The target is the major tropism determinant N-terminal domain-containing protein from Methylovirgula.

Target sequence: MAEQLQLRRGTNAEILAFLGAQGEVVVDTTNNRAVVQDGSTTGGFPAAKLIEVVLNSTATNITAHSGGGQASAVELVATINRITTVAAANDSVKLAPSGPTNVVQIVINDGTNSAQVYGTGSDTINGAAAATGVALAAGKIGIYFSPATGIWRGGTLN

Starting antibody Fv, numbered sequentially along each chain: VH: QVQLQQPGADLVRPGVSVKLSCKASGYTFTRTYMNWVKQRPGQGLEWIGMILPLKGSTRLSQKFKDKATLTVDKSSSTAYMQLSSPTSEDSAVYYCARPPSIDDYKGYWGQGTLVTVSA VL: DIVLTQSPASLTVSLGQRATISCRASKSLSDGRDNSLEWYQQKPGQPPKLLIYRASTLASGIPARFSGSGSRTDFTLTINPVEADDVATYYCQQYLTLSYTFGGGTKLEIK

Here is the predicted structure of the unmutated complex.
Amino acid sequence: MAEQLQLRRGTNAEILAFLGAQGEVVVDTTNNRAVVQDGSTTGGFPAAKLIEVVLNSTATNITAHSGGGQASAVELVATINRITTVAAANDSVKLAPSGPTNVVQIVINDGTNSAQVYGTGSDTINGAAAATGVALAAGKIGIYFSPATGIWRGGTLN
Amino acid sequence: QVQLQQPGADLVRPGVSVKLSCKASGYTFTRTYMNWVKQRPGQGLEWIGMILPLKGSTRLSQKFKDKATLTVDKSSSTAYMQLSSPTSEDSAVYYCARPPSIDDYKGYWGQGTLVTVSA
Amino acid sequence: DIVLTQSPASLTVSLGQRATISCRASKSLSDGRDNSLEWYQQKPGQPPKLLIYRASTLASGIPARFSGSGSRTDFTLTINPVEADDVATYYCQQYLTLSYTFGGGTKLEIK
Repeated sequence: MAEQLQLRRGTNAEILAFLGAQGEVVVDTTNNRAVVQDGSTTGGFPAAKLIEVVLNSTATNITAHSGGGQASAVELVATINRITTVAAANDSVKLAPSGPTNVVQIVINDGTNSAQVYGTGSDTINGAAAATGVALAAGKIGIYFSPATGIWRGGTLN
Repeated sequence: QVQLQQPGADLVRPGVSVKLSCKASGYTFTRTYMNWVKQRPGQGLEWIGMILPLKGSTRLSQKFKDKATLTVDKSSSTAYMQLSSPTSEDSAVYYCARPPSIDDYKGYWGQGTLVTVSA
Repeated sequence: DIVLTQSPASLTVSLGQRATISCRASKSLSDGRDNSLEWYQQKPGQPPKLLIYRASTLASGIPARFSGSGSRTDFTLTINPVEADDVATYYCQQYLTLSYTFGGGTKLEIK
């Protein structure tokens, strides 16, 4: 007969007040998560659930929108986005909407012309008006961080 | 077997700081918060604050942050609460307590120390 | 700080009857599943004694005539039937965060 093993457990409020031994794992029954104890930090270290982490995804073979502009810009849906075709300068892509679940996007321009990168909707990049966007030169990598909803800050790497 | 031992009474002159003690036994003193609670005669319970003996880290209620100082002596498993500049408003019974936790869901309380600030 | 308001301040009941004590919180004590509220009994000259935790879970060794109910901001301690040994003051306490607070207390007397 198989035997259940139930770890020591409590509600989130009870875990917050608990100091466990180093290497002990307790269960937060409010959030259904493991909490690792280090012997010195009250409340321990809650394990992240998969849905709570930024998904490391890659998209490639992206063609920037011919003719440019924010409205028809290709939305970048991954964390790492490789543009392989930019038929003319200012052909466009846009970052997915900023928010608590989308705080970093990377855009690689492996095309032969400069792409224009926009935010979605009213999202701004480096303070530029939403409909202006920012350039990403051929061969450059753009990295964009969202410190708050509606706002992107970013720069380019080689 | 968990015991929290407090002196029964302490007579204090106004303005002379007093340090109350709470000696713990029967559990791992360093890993469990020790709470302090005030109760004036005929009045309700007021939470003063807590200390985690392992690191000496404290949390104090806003009302007591300038009145109470919490410390521990880990070698003697003793928690202390110091009252600064006592007035008649500080005359009360002061309890130390180990709150319920996921170790067990039992609250353990000292018998309290009656502090009387002579006017 | 989370304010806990108890009512009534005092309550007189006959032996064998039901006593009902209310505690209202200024913020929700719920995490969606559990409520971080405790009930304590304090007899004269004694430290408080835990009756109930998580709003409705009976502490070890406490008679089943004590029960807790409610959620979020409104909580109730029920004593049914009331016995002579229940003469005491009852306090609610929240432990939602590491900044605890008590209710003002409800004194129970028997007619």

All structures and binding effects described here were computed rather than measured.

The first round made VH T30L + VH R31V + VL Y95I. VH Thr30 grazed target Leu19, while VH Arg31 packed against it, close to the like charge of target Arg8. VL Tyr95 lay against target Ala13 and Glu14 and hydrogen-bonded to the latter. Predicted engagement of the target waned, and the starting design remained the parent. The variant could not be placed reliably, but isoleucine has no way to replace the tyrosine's hydrogen bond, which may have contributed.

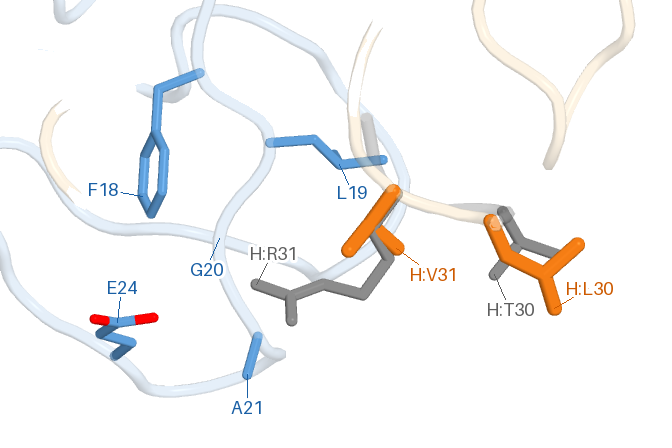
VH R31V and VH T30L near target Leu19, Gly20 and Ala21, with old side chains gray, new ones orange and target residues blue. The close-ups each come from a single predicted structure, whose polar contacts are dashed; some don't hold up in repeat predictions, and the text doesn't count them.

Next came VH Y105I + VL R54Q. VH Tyr105 hydrogen-bonded to target Glu14 and the Arg9 backbone; VL Arg54 formed a salt bridge with Glu14 and rested on target Thr11. For this variant, binding probably deteriorated, so the parent stayed. No dependable pose emerged. Stripping both a hydroxyl and a positive charge from around Glu14 was the likely cost.

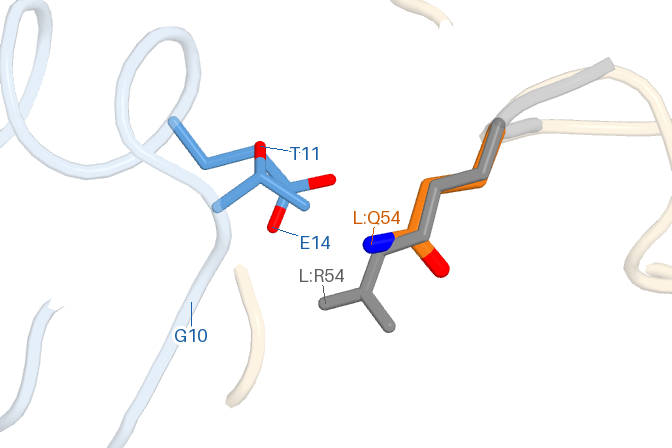
VL R54Q near target Gly10, Thr11 and Glu14, with the variant laid onto the parent's pose.

Round three, VH P100R + VL S30A, changed two residues that had no lasting contact with the target. The pair appeared beneficial to predicted binding and became the parent. VH Arg100, in CDR-H3, packed on target Glu14 and formed a salt bridge with it, while VH Tyr105 let go of that glutamate. VL Ala30 still made no steady contact. Trading a neutral partner for a charged one at Glu14 plausibly explained the gain, though the arginine was not tested alone.

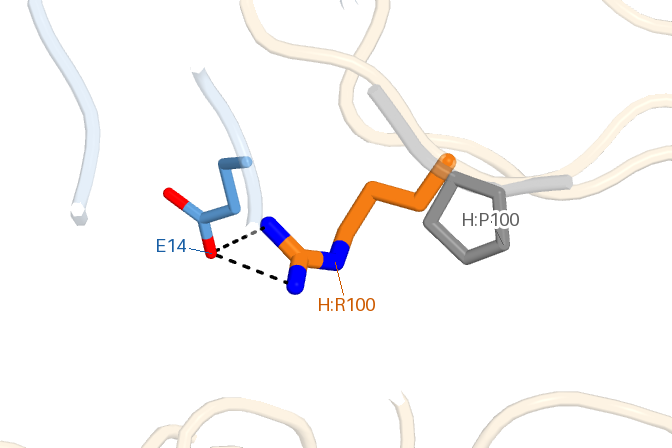
VH P100R beside target Glu14.

Round four introduced VH Y33F + VH S57E + VL L98T. VH Tyr33 packed on target Ala17 and Thr42, VL Leu98 covered target Leu16 and Ala17, and VH Ser57 had no regular partner. The prediction was tighter binding, and all three edits were carried forward. VH Phe33 kept the ring's packing, and VH Glu57 hydrogen-bonded to Thr42. VL Thr98 withdrew, but VH Arg59 found the Leu16 backbone and VL Tyr95 picked up a hydrogen bond to target Glu14. The added polar contacts may have outweighed the lost leucine packing.

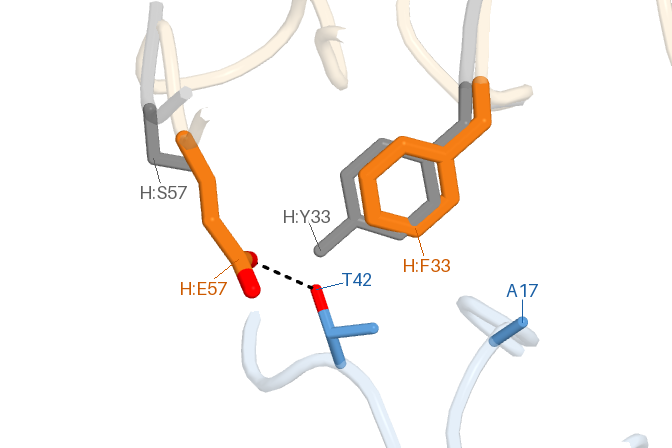
VH Y33F and VH S57E with target Ala17 and Thr42.

VH F33W + VL D31N followed. VH Phe33 sat on target Ala17 and Thr42, and VL Asp31 anchored CDR-L1 through hydrogen bonds to target Thr11, Thr30 and the Ala13 backbone. Modelled binding was sharply down against the parent, which was retained. VH Trp33 bonded to the Ala17 backbone in place of the old packing, and VL Asn31 left both threonines for the backbone of target Asn12 and Ala13. Even these conservative changes apparently disturbed a close fit.

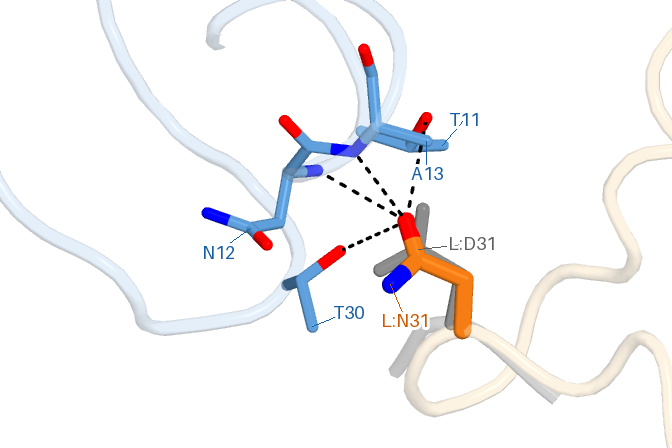
VL D31N among target Thr11, Asn12, Ala13 and Thr30.

Round six revisited those positions with VH F33I + VL D31G + VL R54K, also replacing the arginine paired with target Glu14. Predicted engagement fell steeply, and the edits were dropped. With no trustworthy pose, I could only infer the cause: glycine cannot supply the aspartate's side-chain hydrogen bonds, and branched isoleucine is a poor stand-in for a flat ring.

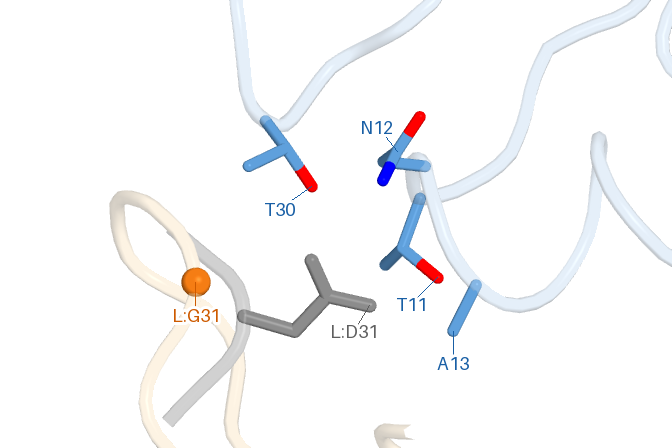
VL D31G with target Thr11, Asn12, Ala13 and Thr30.

In round seven the edits were VH F33K + VH L52G + VL Y100K. VH Phe33 and Leu52 together covered target Ala17, Leu19 and Thr42, while VL Tyr100 just brushed Ala17. Binding probably weakened, leaving the parent in place. VH Lys33 only skimmed the surface, and neither VH Gly52 nor VL Lys100 held a contact. This largely nonpolar patch seemed to need hydrophobic bulk, which neither a charged chain nor glycine provided.

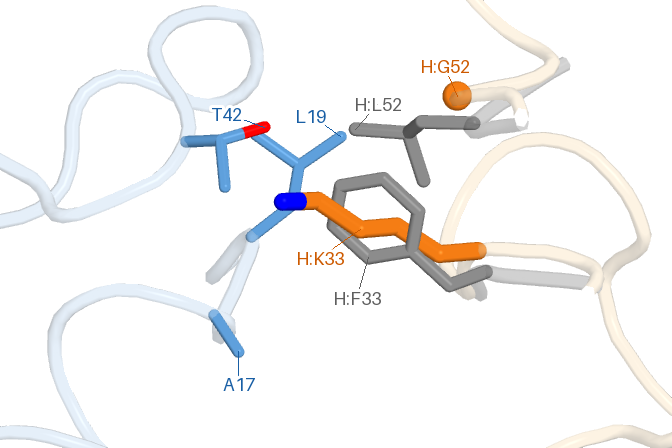
VH F33K and VH L52G facing target Ala17, Leu19 and Thr42.

Round eight tried VH K55T + VH R59P + VL Y100F. VH Lys55 packed on target Ser40 and bonded to its backbone, VH Arg59 bonded to the target Leu16 backbone, and VL Tyr100 was marginal. The combination appeared detrimental to computed binding and was set aside. VH Thr55 made only glancing contacts, and VH Pro59 and VL Phe100 made no steady ones. Long donor side chains were probably needed to reach those backbone carbonyls.

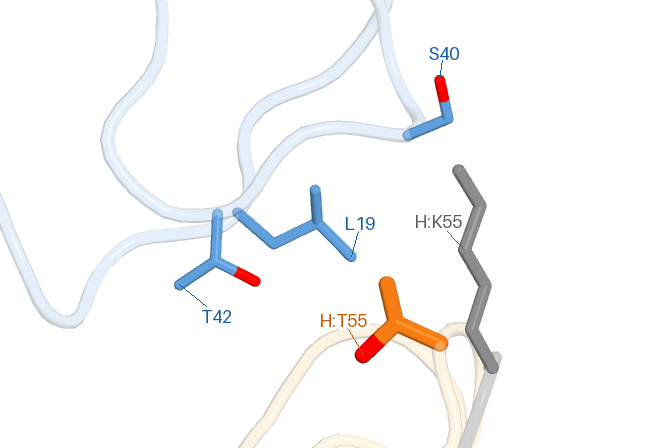
VH K55T near target Leu19, Ser40 and Thr42.

VH R100T + VL Y95D then altered two partners of target Glu14, the arginine that salt-bridged it and the tyrosine that hydrogen-bonded to it. Looser binding was predicted, so the parent stood. VH Thr100 lost touch with the target, and VL Asp95 merely grazed target Ala13. VH Tyr105 returned to Glu14, but presumably could not make up for a lost positive charge and an added acid near the glutamate.

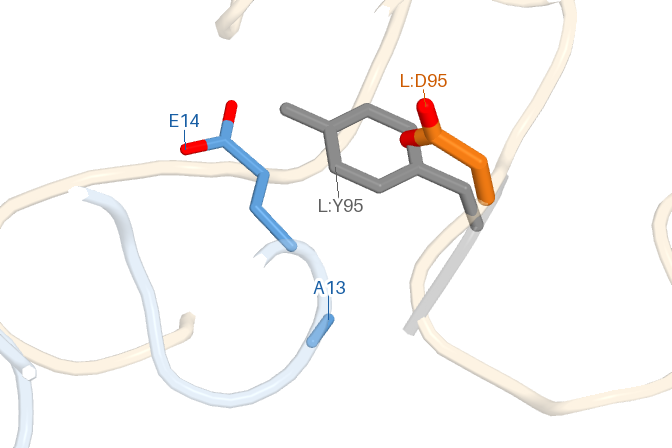
VL Y95D beside target Ala13 and Glu14.

Round ten combined VL G32R + VL R54G + VL Y100A. VL Gly32 and Tyr100 lightly touched target Thr30 and Ala17, respectively, and VL Arg54 held its salt bridge to target Glu14. Computed binding was far below the parent's, and nothing was kept. VL Arg32 did pack on Thr30 and bond to target Asn31, but the salt bridge vanished, as did the hydrogen bonds from VH Glu57 and Arg59. A new contact at the rim seemed poor compensation for those losses.

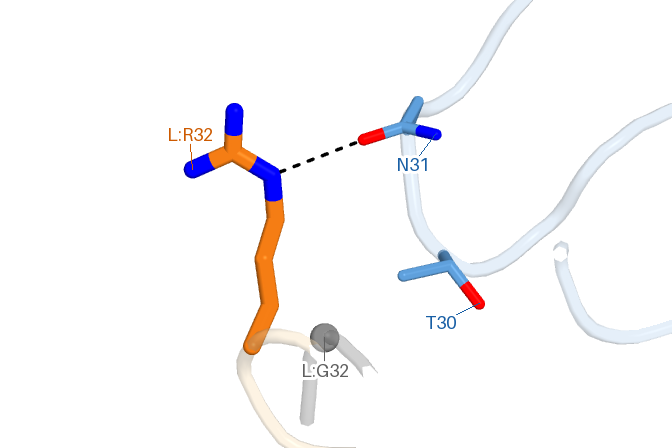
VL G32R by target Thr30 and Asn31, with the parent laid onto the variant's pose.

The next round made VH K55Y + VH D103G + VL G32A. VH Lys55 bonded to the target Ser40 backbone, VH Asp103 packed on target Arg8 and Phe18, and VL Gly32 skirted target Thr30. Modelled engagement declined, and the parent was unchanged. VH Tyr55 packed on Ser40 without the hydrogen bond, VH Gly103 scarcely reached Arg8, and VL Ala32 added nothing. VH Ile102 also shifted off target Val26, suggesting that the aspartate had helped seat CDR-H3.

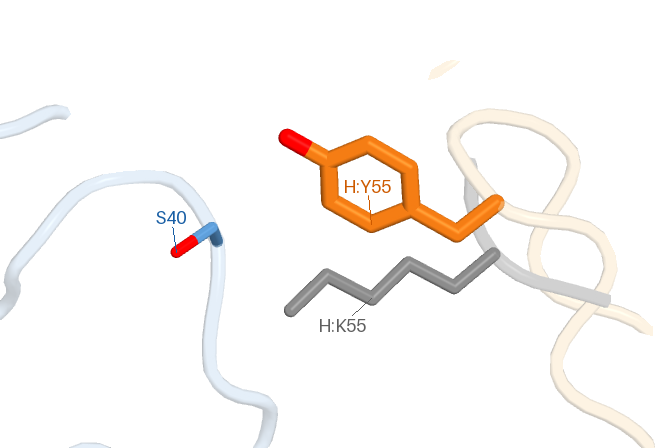
VH K55Y next to target Ser40.

Round twelve tested VH L54W + VH E57Q + VL R54K. VH Leu54 packed on target Leu19, VH Glu57 bonded to target Thr42, and VL Arg54 paired with target Glu14. Binding probably suffered badly, and the variant was discarded. It yielded no reliable pose. Tryptophan may have crowded the leucine's site, but the three effects could not be separated.

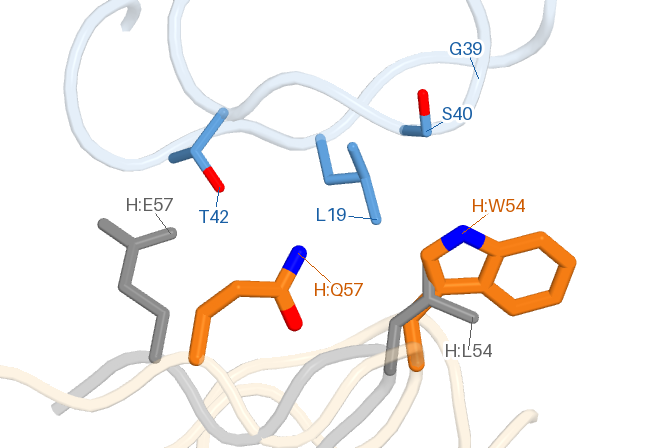
VH L54W and VH E57Q near target Leu19, Gly39, Ser40 and Thr42.

VH F33S + VH E57Y replaced the ring lying on target Ala17 and Thr42 and the glutamate bonded to Thr42. The pair appeared severely detrimental to predicted binding, so the parent held. Neither new residue made steady contact, and VH Arg31 abandoned target Leu19 and the Gly20 and Gly39 backbones for the charges of target Arg8 and Glu24. Releasing Thr42 may have let this side of the interface slip.

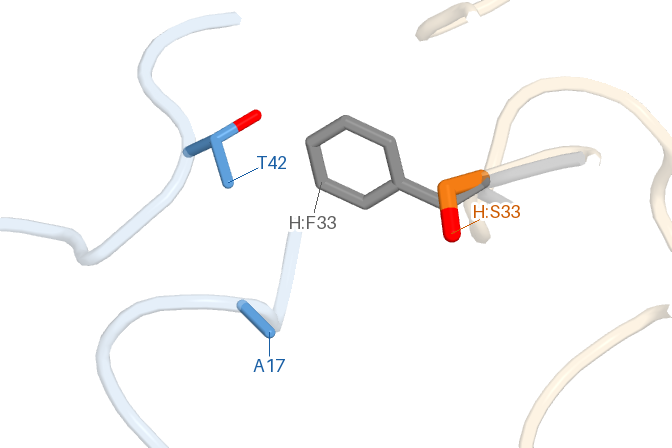
VH F33S opposite target Ala17 and Thr42.

Round fourteen introduced VH T32K + VH P99Y + VL D34E. Neither VH residue touched the target consistently, and VL Asp34 packed on target Thr11. Here the model gave tighter binding, and the variant became the parent. VL Glu34 stayed on Thr11, while VH Lys32 and Tyr99 remained out of steady contact. VH Ile102 gained packing on target Glu14, and VH Tyr105 lost its bond to the target Arg9 backbone. These contacts did not clearly explain the gain; an effect on loop shape was possible.

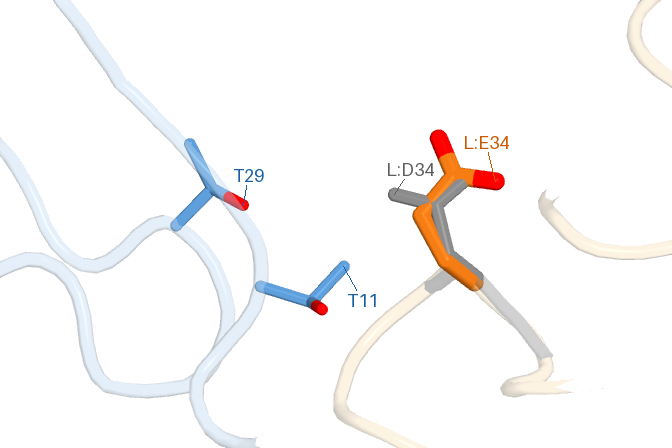
VL D34E near target Thr11 and Thr29.

VH T30V + VH K55E + VH D103E came next. In this parent, VH Thr30 and Lys55 only brushed target Leu19 and Ser40, respectively, and VH Asp103 packed on target Arg8 and Phe18. Expected binding was down against the parent, which stayed. VH Val30 and Glu55 had no lasting contacts, and VH Glu103 kept Arg8 but lost Phe18. Taken with the earlier glycine, this suggested that aspartate's length suited the site.

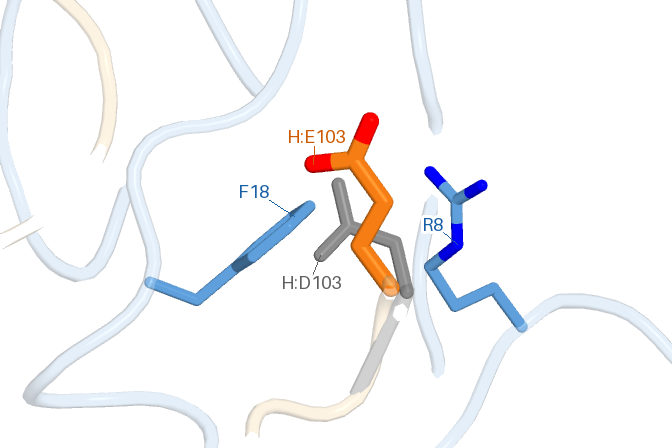
VH D103E with target Arg8 and Phe18.

Round sixteen made VH F33M + VH I102V + VL R54K. VH Phe33 covered target Ala17 and Thr42, VH Ile102 nestled among target Arg8, Arg9, Glu14, Phe18 and Val26, and VL Arg54 salt-bridged Glu14. Predicted engagement dropped markedly, and the edits were rejected. VH Met33 lost Thr42, and the shorter VH Val102 no longer reached Arg9 or Val26. VL Lys54 kept the salt bridge, but hydrogen bonds from VH Glu57, VH Arg59 and VL Tyr95 disappeared. Poorer packing may have loosened the surrounding polar contacts.

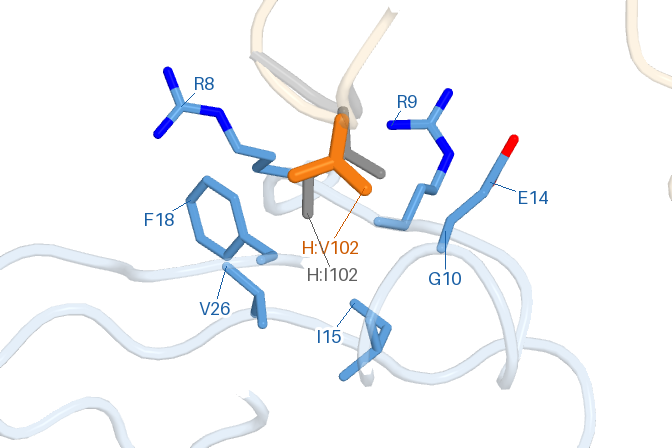
VH I102V among target Arg8, Arg9, Glu14, Phe18 and Val26.

The best design overall came from round fourteen and carried VH T32K + Y33F + S57E + P99Y + P100R and VL S30A + D34E + L98T. It was predicted to bind far better than the start, with moderate confidence in the modelled interface.

Final sequence: VH: QVQLQQPGADLVRPGVSVKLSCKASGYTFTRKFMNWVKQRPGQGLEWIGMILPLKGETRLSQKFKDKATLTVDKSSSTAYMQLSSPTSEDSAVYYCARYRSIDDYKGYWGQGTLVTVSA VL: DIVLTQSPASLTVSLGQRATISCRASKSLADGRENSLEWYQQKPGQPPKLLIYRASTLASGIPARFSGSGSRTDFTLTINPVEADDVATYYCQQYLTTSYTFGGGTKLEIK

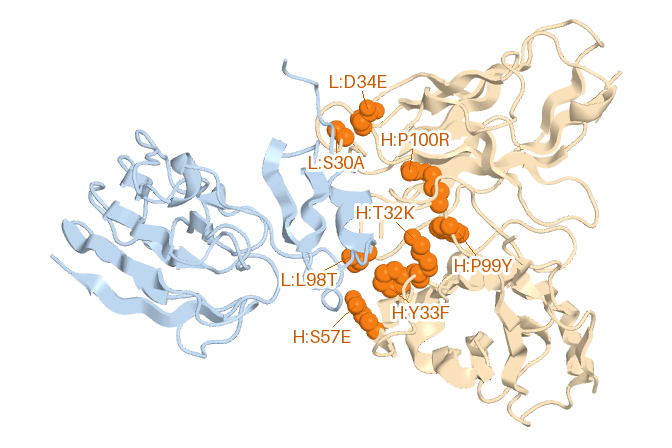
The final complex, with the target pale blue, the binder pale orange and side chains that differ from the start as orange spheres.

Since edits always came in groups, individual preferences remain inferences. The predictions favor surrounding the target's helical Glu14 with positive charge and hydrogen-bond donors: VH Arg100, VL Arg54 and VL Tyr95. Beside these, they favor isoleucine at VH 102 to reach target Phe18 and Val26, and aspartate at VH 103 against target Arg8 and Phe18. The target's Ala17, Leu19 and Thr42 patch appears to want phenylalanine at VH 33 and leucines at VH 52 and 54. Polar anchors complete the modelled fit: VL Asp31 to target Thr11 and Thr30, VH Glu57 to Thr42, and VH Arg31 and Arg59 to exposed target backbone. The predictions argue against removing Glu14's partners or putting an acid beside it, trimming the hydrophobic side chains, and giving VH 33 a larger ring or none at all. Even like-for-like swaps, such as lysine at VL 54 or asparagine at VL 31, appeared only in variants predicted to bind much more weakly.